# Reading a Strand and an Acidic Helix: An Antibody Against a DUF2694 Family Protein

## The Chemical Problem

The target is a DUF2694 family protein from Mycobacteriaceae. Its binding site joins two unlike surfaces. One is a pair of strand segments carrying Leu15, Trp16, Met24 and Met27, where backbone groups can pair with a binder's loop. The other is helical, with greasy residues such as Phe34, Leu43 and Ile47 set among acidic ones: Glu31, Glu41, Glu45 and Asp52. A binder must cover the grease, satisfy the backbone and answer the negative charge.

Target: MTEAHRAVHPSGTILWQSGRGGLMEAMQVTEGAFTQFADAEELAEAIQLTADVSFLKAAMQVRAELLSGHTPPSSKMATRDDLAEAERKLRNHGRSN

The binder is an antibody Fv, numbered sequentially along each chain.

Starting heavy and light chains: VH: QVQLVQSGAEVKKPGSSVKVSCKASGGSLSIMGASWVRQAPGQGLEWMGWILPILGRTNYAQKFQGRVIITADESSNTAYMELNSLKSEDTAVYYCAKPSRSYDSSGYYSSSLGFDIWGQGTMVTVSS VL: DIVLTQTPLSLPVSLGDQASISCRSSQSVDDNDFITGLHWYLQKPGQSPKLLIYKISNRASGVPDRFSGSGSGTDFTLKISRVEAEDLGVYFCSQSGGGFRQTFGAGTKLELK

A model of the two together, with the target as the first chain:
Amino acid sequence: MTEAHRAVHPSGTILWQSGRGGLMEAMQVTEGAFTQFADAEELAEAIQLTADVSFLKAAMQVRAELLSGHTPPSSKMATRDDLAEAERKLRNHGRSN
Amino acid sequence: QVQLVQSGAEVKKPGSSVKVSCKASGGSLSIMGASWVRQAPGQGLEWMGWILPILGRTNYAQKFQGRVIITADESSNTAYMELNSLKSEDTAVYYCAKPSRSYDSSGYYSSSLGFDIWGQGTMVTVSS
Amino acid sequence: DIVLTQTPLSLPVSLGDQASISCRSSQSVDDNDFITGLHWYLQKPGQSPKLLIYKISNRASGVPDRFSGSGSGTDFTLKISRVEAEDLGVYFCSQSGGGFRQTFGAGTKLELK
Repeated sequence: MTEAHRAVHPSGTILWQSGRGGLMEAMQVTEGAFTQFADAEELAEAIQLTADVSFLKAAMQVRAELLSGHTPPSSKMATRDDLAEAERKLRNHGRSN
Repeated sequence: QVQLVQSGAEVKKPGSSVKVSCKASGGSLSIMGASWVRQAPGQGLEWMGWILPILGRTNYAQKFQGRVIITADESSNTAYMELNSLKSEDTAVYYCAKPSRSYDSSGYYSSSLGFDIWGQGTMVTVSS
Repeated sequence: DIVLTQTPLSLPVSLGDQASISCRSSQSVDDNDFITGLHWYLQKPGQSPKLLIYKISNRASGVPDRFSGSGSGTDFTLKISRVEAEDLGVYFCSQSGGGFRQTFGAGTKLELK
């Protein structure tokens, strides 16, 4: 059974999926990505932001497991606030200002 | 049409290192990346690792973790595989390969596809 | 770790025969577009492997329709409806295991009787 900590860029052209522990399981980039973004730097940023949200979703699973096992998460571990910030950055990416 | 051209054959002594290059033309390695696969004489294929050059991220097979370093130079559209602490059992042909592109109307690149383009291979012989 | 077992390891044929090669996986392939996939390659002597079939049953570009792939779960088959001389060589199955990781079977040598 594949567990999906998945993120998709708002353009619909980039998908990243992480497994438990944040290891990359899947990546998909449609051909539309190469015309969606102004240059290679913007495309790289789009992929990185998508990967970050996916990774942070996986981190939240581990955090929840630690809490349910009565092991306090390290103060350095990502939090749901970090995920929310990453989600905002991704949601707003590629929007022309 | 994408092509992958690798550096020439090498003869190495045990304990040394080798660095094989893989230059792409007709397409960019930046998004789909490059994998390295080796084949000892008369043997099957063995995946070594992969790099996503646009982010500099790598995955290595456990067997090679700690001995293999895969890098890329985006400006030259070239991937590299360095294998350290060579042993005689590292004698093999080393291939670079790129993940396939889907042929449906969406035209996507995905981690679940096979390798559609392979380099010509680089023979590395490790002997005293 | 994924283990792929190919049978037979050697398959003697006459030209024009139908050939069938089996690949069994230690881990199920659900043909999820994003993680797993089962693929087939042909390697002729002195050459790089050539992709024939990707994701169980899809022929790669330029591959004749006499090649077909099928299967589900852990059991997969490559069929060649009428073997031609250019089809001789070693056939490998391969399974994607996530993160661009690939496992290869040991190979099946298709050779003349």

In the starting model, heavy Ile31, Leu52, Ile54 and Leu55 cover greasy target residues, while CDR-H3 pairs with the strand backbone. The light chain adds Phe34, Ile35, Gly99 and Phe100. All structures and binding effects here are computed, not measured, and may be mistaken.

## The CDR-H3 Tip and the Strand

The first mutant carries two substitutions, heavy Tyr109 to Glu and light Gly99 to Pro. It is predicted to bind much worse, so the parent sequence stays. In the parent, Tyr109 pairs backbone to backbone with target Val29 and rests on Phe34; light Gly99 makes a backbone pair with Glu25. The mutant has no reliable modelled placement. Glu109 offers Phe34 no aromatic ring, a likely part of the loss.

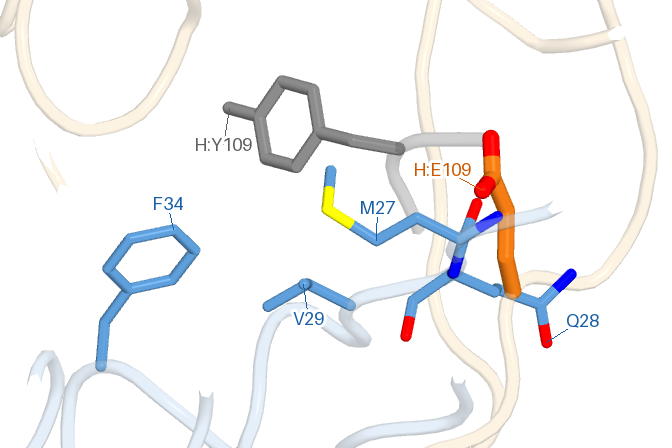
Heavy Tyr109 to Glu, old side chain gray and new one orange, near target Met27, Gln28, Val29 and Phe34 in blue. The close-ups each come from a single predicted structure, whose polar contacts are dashed; the text goes by what most predictions agree on, which may be fewer bonds.

The next mutant combines heavy Tyr109 to Met with heavy Ser111 to Glu. Computed binding goes down sharply, and the parent sequence is kept. Ser111 starts with two links to target Met27: a backbone pair and a hydrogen bond from its side chain to the target backbone. Again no dependable pose emerges. Met109 is greasy but not aromatic, and Glu111 is larger and charged; either change may hurt.

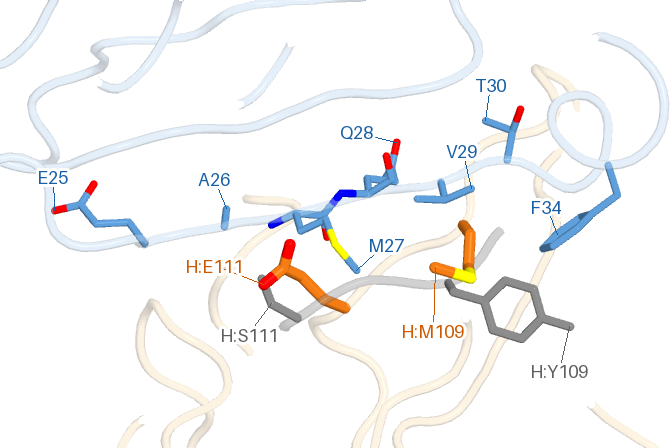
Heavy Tyr109 to Met and Ser111 to Glu, with target Glu25 through Thr30 and Phe34.

A third mutant pairs heavy Gly107 to Ser with heavy Tyr109 to Lys. This one too is predicted to bind much worse and is set aside. Gly107 originally forms a backbone pair with target Glu31, close to where Tyr109 meets Val29 and Phe34. The model cannot place the mutant with confidence. Lysine, like the earlier replacements, brings no ring to Phe34, though the serine may also contribute.

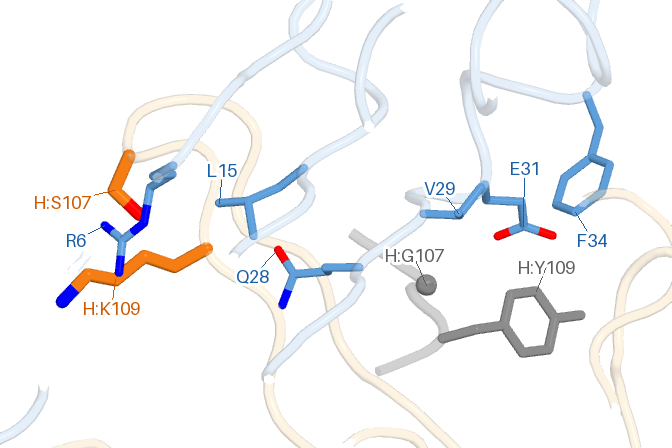
Heavy Gly107 to Ser and Tyr109 to Lys, with target Arg6, Leu15, Gln28, Val29, Glu31 and Phe34.

Heavy Tyr109 to Leu now comes with light Phe34 to Trp. The mutant is predicted to bind worse, and the parent sequence remains. Leu109 keeps the backbone pair with target Val29 but exchanges Phe34 for Met27. Light Trp34 still covers Leu15 and Gln28 but leaves Arg6. Heavy Tyr108 gains contact with Glu31 and Phe34, while Ile31, Leu52 and Ile54 each lose a greasy contact. That thinner greasy cover probably outweighs the gains.

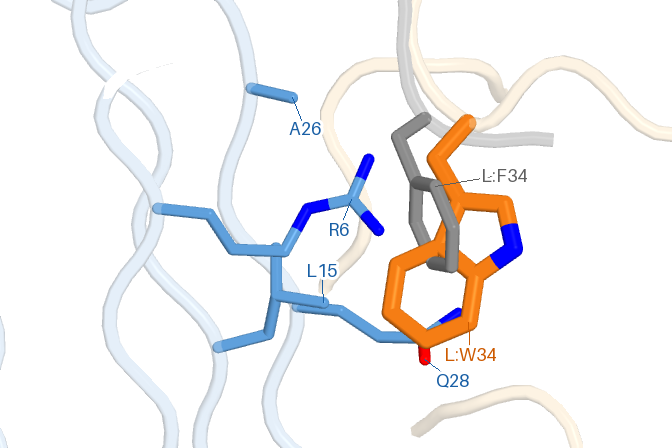
Light Phe34 to Trp, with target Arg6, Leu15, Ala26 and Gln28.

## CDR-H2 Over the Helix

Attention moves to heavy Leu55 to Thr, made together with heavy Ser111 to Trp. Computed binding goes down, so neither substitution is carried forward. Leu55 covers target Trp16, Ile47 and Gln48; the smaller, more polar Thr55 keeps only Gln48. Trp111 has no lasting contact, whereas Ser111 held the Met27 backbone. Heavy Arg57 gains a salt bridge to Asp52, but this evidently does not compensate.

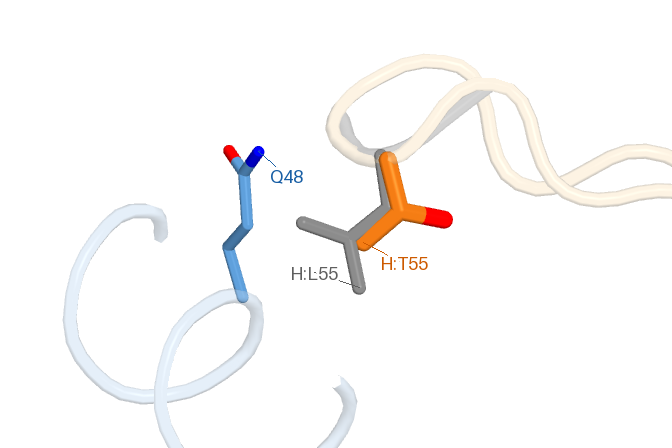
Heavy Leu55 to Thr, with target Gln48.

Two chains change in the mutant with heavy Arg57 to Asn and light Phe100 to Ile. It is predicted to bind much worse, and the parent sequence is retained. Arg57 lies lightly against target Trp16, Gln48, Ala51 and Asp52, while Phe100 covers Met24 and Met27. No trustworthy pose remains to show what replaces them. Asparagine removes a positive charge near Asp52, and isoleucine removes an aromatic ring; the pair cannot say which matters more.

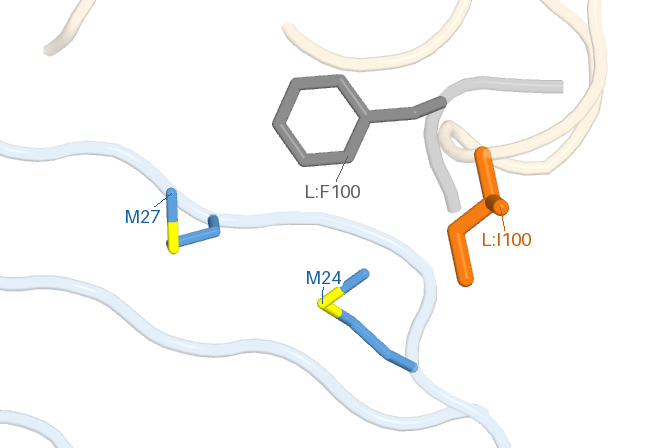
Light Phe100 to Ile, with target Met24 and Met27.

## Small Residues Beside the Strand

Heavy Ser110 to Tyr and light Gly99 to Arg put large side chains at two small positions. The mutant is predicted to bind much worse and goes no further. Ser110 touches target Gln28, and Gly99 pairs with the backbone of Glu25. Neither contact can be traced in the mutant, whose placement is unreliable. Added bulk beside the strand is a plausible cause.

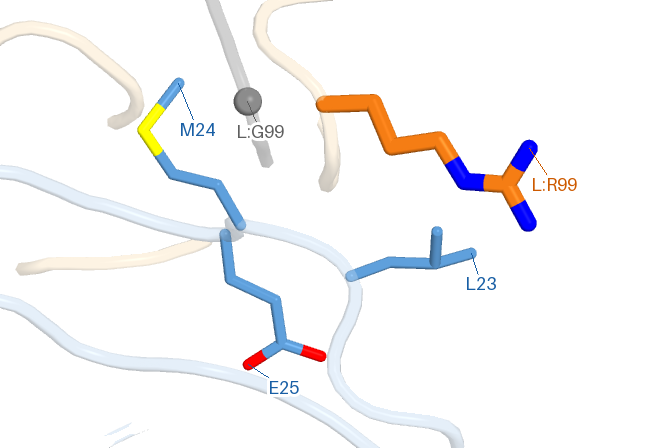
Light Gly99 to Arg, with target Leu23, Met24 and Glu25.

Heavy Ser110 to Asp and heavy Ser111 to Tyr alter neighboring residues. Computed binding goes down steeply, leaving the parent sequence in place. The parent serines contact target Gln28 and the Met27 backbone; the mutant yields no secure pose. Tyr111, like Glu and Trp before it, is much larger than serine, which may disturb this close backbone contact.

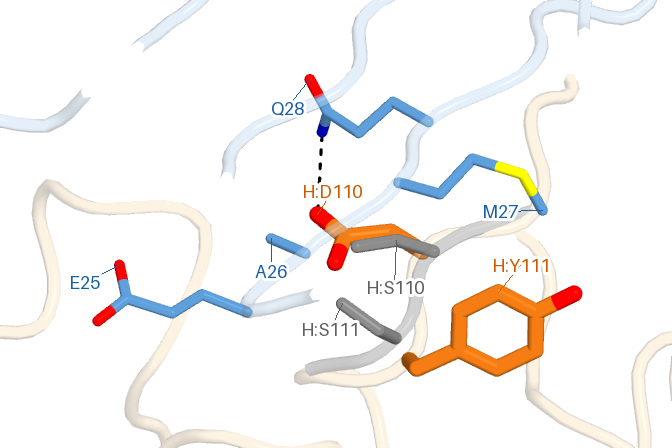
Heavy Ser110 to Asp and Ser111 to Tyr, with target Glu25, Ala26, Met27 and Gln28.

## CDR-H2 and CDR-H3 in Combination

The next pair is heavy Leu55 to Gly and heavy Gly107 to Tyr. This mutant is predicted to bind better, and both substitutions enter the new parent sequence. On paper it gives up much: Gly55 only grazes target Gln48, Tyr107 has no stable partner, and Arg101 loses its salt bridge to Glu31. In return, Ile54 reaches Gln48 and Arg57 forms a salt bridge with Asp52. That charge pairing may help, but the contacts do not fully explain the gain.

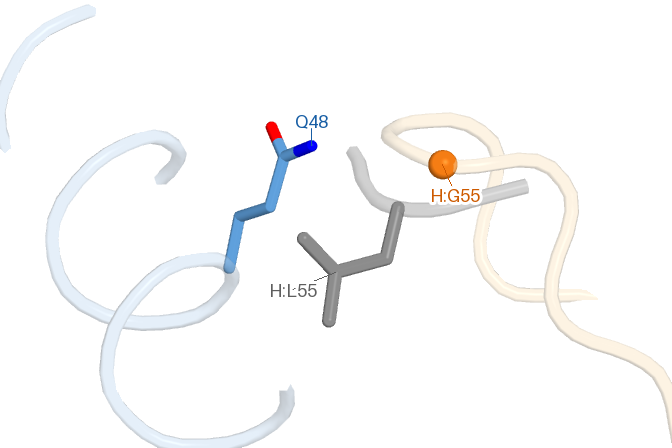
Heavy Leu55 to Gly, with target Gln48.

On this new parent, heavy Arg57 to Tyr is joined by light Phe100 to Leu. The result is predicted to bind much worse, and the parent sequence stands. Arg57 now covers target Trp16 and Ala51 as well as bridging to Asp52; Phe100 still covers Met24 and Met27. The mutant has no confident placement. Tyrosine cannot supply arginine's positive charge, and leucine is not aromatic, so both losses are suspects.

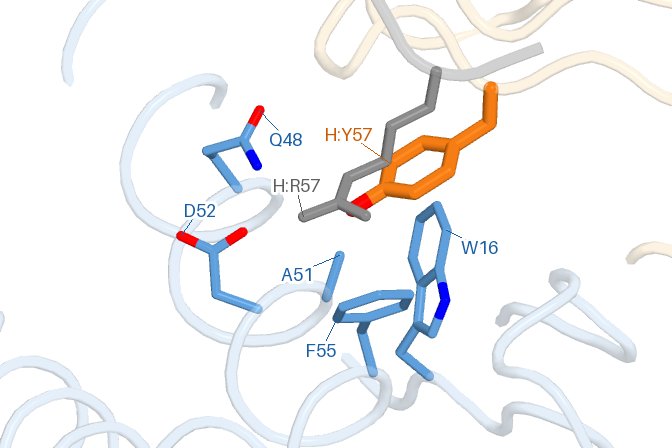
Heavy Arg57 to Tyr, with target Trp16, Gln48, Ala51, Asp52 and Phe55.

## CDR-H3 and the Light-Chain Loops

Heavy Tyr108 to Gly and light Ile35 to Leu are tested together. Computed binding is essentially unchanged, so the parent sequence is kept. Tyr108 only brushes target Val29, Thr30 and Glu31, and Gly108 does little less. Leu35 contacts Glu25 more loosely than Ile35 did. Arg101 regains its salt bridge to Glu31 and takes up the Phe34 contact that Tyr109 loses, which may balance the account.

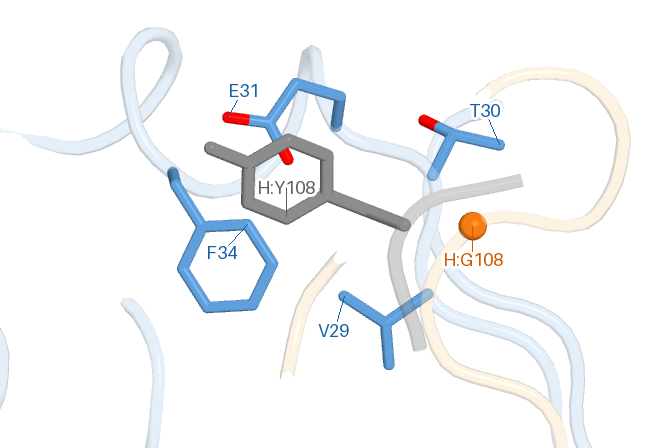
Heavy Tyr108 to Gly, with target Val29, Thr30, Glu31 and Phe34.

Another mutant has heavy Tyr107 to Leu and light Phe100 to Tyr. It is predicted to bind much worse and is not adopted. Leu107 finds target Thr30, and CDR-H3 gains links to Glu31 and Val29. Yet Tyr100 holds neither Met24 nor Met27, and heavy Met32 also leaves Met27. Tyrosine's polar hydroxyl may suit this greasy patch poorly, although the change at 107 clouds the reading.

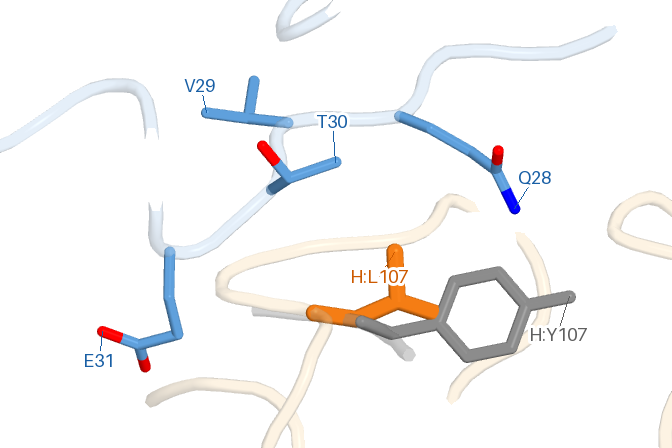
Heavy Tyr107 to Leu, with target Gln28, Val29, Thr30 and Glu31.

Charge is redistributed by heavy Arg57 to Val and light Gly98 to Lys. Computed binding goes down by a large margin, and the parent sequence persists. Val57 keeps target Trp16 but loses Ala51 and the salt bridge to Asp52. Lys98 forms a new salt bridge with Glu25, and Arg101 regains one with Glu31. These do not rescue the mutant, perhaps because the charge lost at 57 matters more where it was.

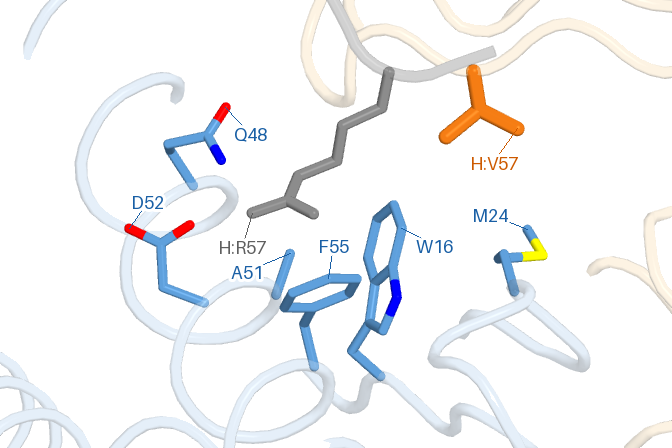
Heavy Arg57 to Val, with target Trp16, Met24, Gln48, Ala51, Asp52 and Phe55.

## The Helix Edge and the Methionine Patch

Heavy Ile54 to Arg is combined with light Phe100 to Trp. The mutant is predicted to bind better and becomes the parent sequence. Ile54 covers target Ala44 and Gln48; Arg54 keeps both, adds Glu45 and forms a salt bridge with Glu41. Trp100 retains Met24 and Met27. Opposite charges at the helix edge likely help, despite heavy Glu74 now lying near like-charged Glu41, but the share due to Trp100 is unknown.

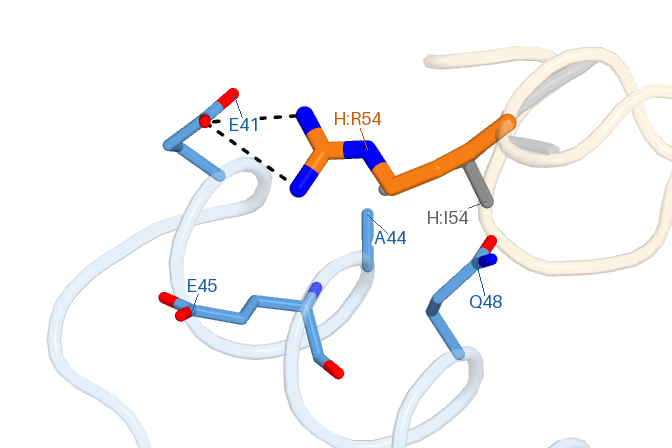
Heavy Ile54 to Arg, with target Glu41, Ala44, Glu45 and Gln48.

Heavy Leu52 to Phe accompanies heavy Tyr109 to Leu. This mutant is predicted to bind worse, so the parent sequence is unchanged. Phe52 keeps target Trp16 and adds Ile47, while Leu109 keeps Val29 but loses Phe34. Heavy Met32 drops Met27 and Val29. The missing aromatic ring at 109 is again a reasonable suspect, with Phe52 not excluded.

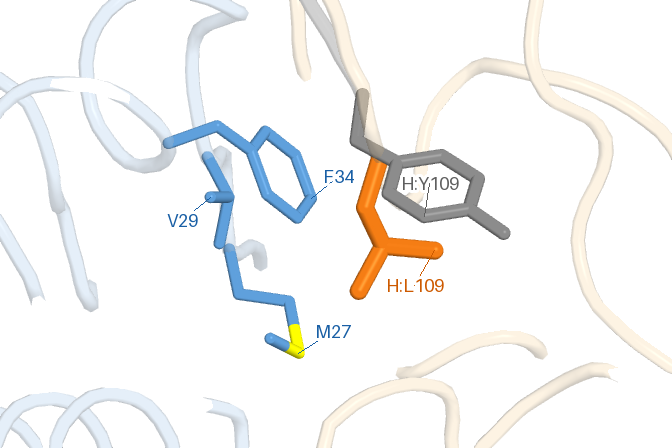
Heavy Tyr109 to Leu, with target Met27, Val29 and Phe34.

## The Assembled Interface

The best design overall carries heavy Ile54 to Arg, Leu55 to Gly and Gly107 to Tyr, with light Phe100 to Trp. It is predicted to bind much better than the starting design, though its modelled interface earns only moderate confidence.

Final heavy and light chains: VH: QVQLVQSGAEVKKPGSSVKVSCKASGGSLSIMGASWVRQAPGQGLEWMGWILPRGGRTNYAQKFQGRVIITADESSNTAYMELNSLKSEDTAVYYCAKPSRSYDSSYYYSSSLGFDIWGQGTMVTVSS VL: DIVLTQTPLSLPVSLGDQASISCRSSQSVDDNDFITGLHWYLQKPGQSPKLLIYKISNRASGVPDRFSGSGSGTDFTLKISRVEAEDLGVYFCSQSGGGWRQTFGAGTKLELK

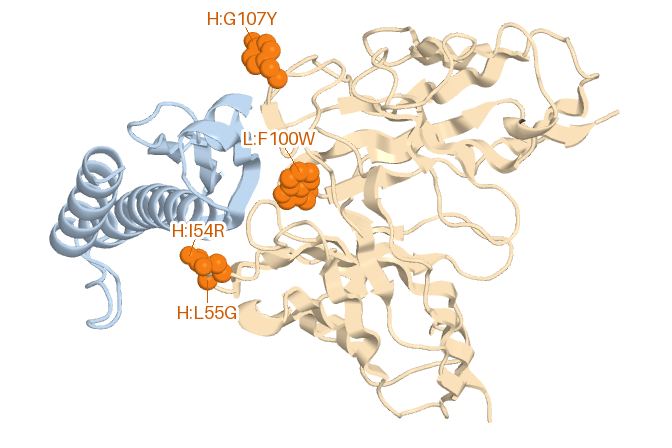
The whole final complex, target pale blue and binder pale orange, with the changed side chains as orange spheres.

## What This Target Wants From a Binder

The predictions favor positive charge facing the acidic helix. Heavy Arg57, opposite Asp52, fares badly when replaced by Asn, Tyr or Val, though always alongside another substitution. Arg54, opposite Glu41, appears in a favorable pair.

At heavy 109, they favor tyrosine against Phe34: Glu, Met, Lys and Leu all accompany losses. At light 100, they favor a large aromatic without a hydroxyl over Met24 and Met27. Phe and Trp serve, while Ile, Leu and Tyr appear only in much weaker mutants.

Beside the strand, the safer choice is to keep heavy Ser110 and Ser111 and light Gly99 small, avoiding bulk or added charge. Greasy cover from heavy Ile31 and Leu52 also looks worth keeping. Heavy 55 seems able to do without leucine, since glycine sits in a better mutant, but threonine sits in a worse one. Heavy 107 remains unsettled, and heavy 108 and light 35 appear tolerant. Because every mutant changes two residues, each of these lessons is a lead to test singly, not a settled rule.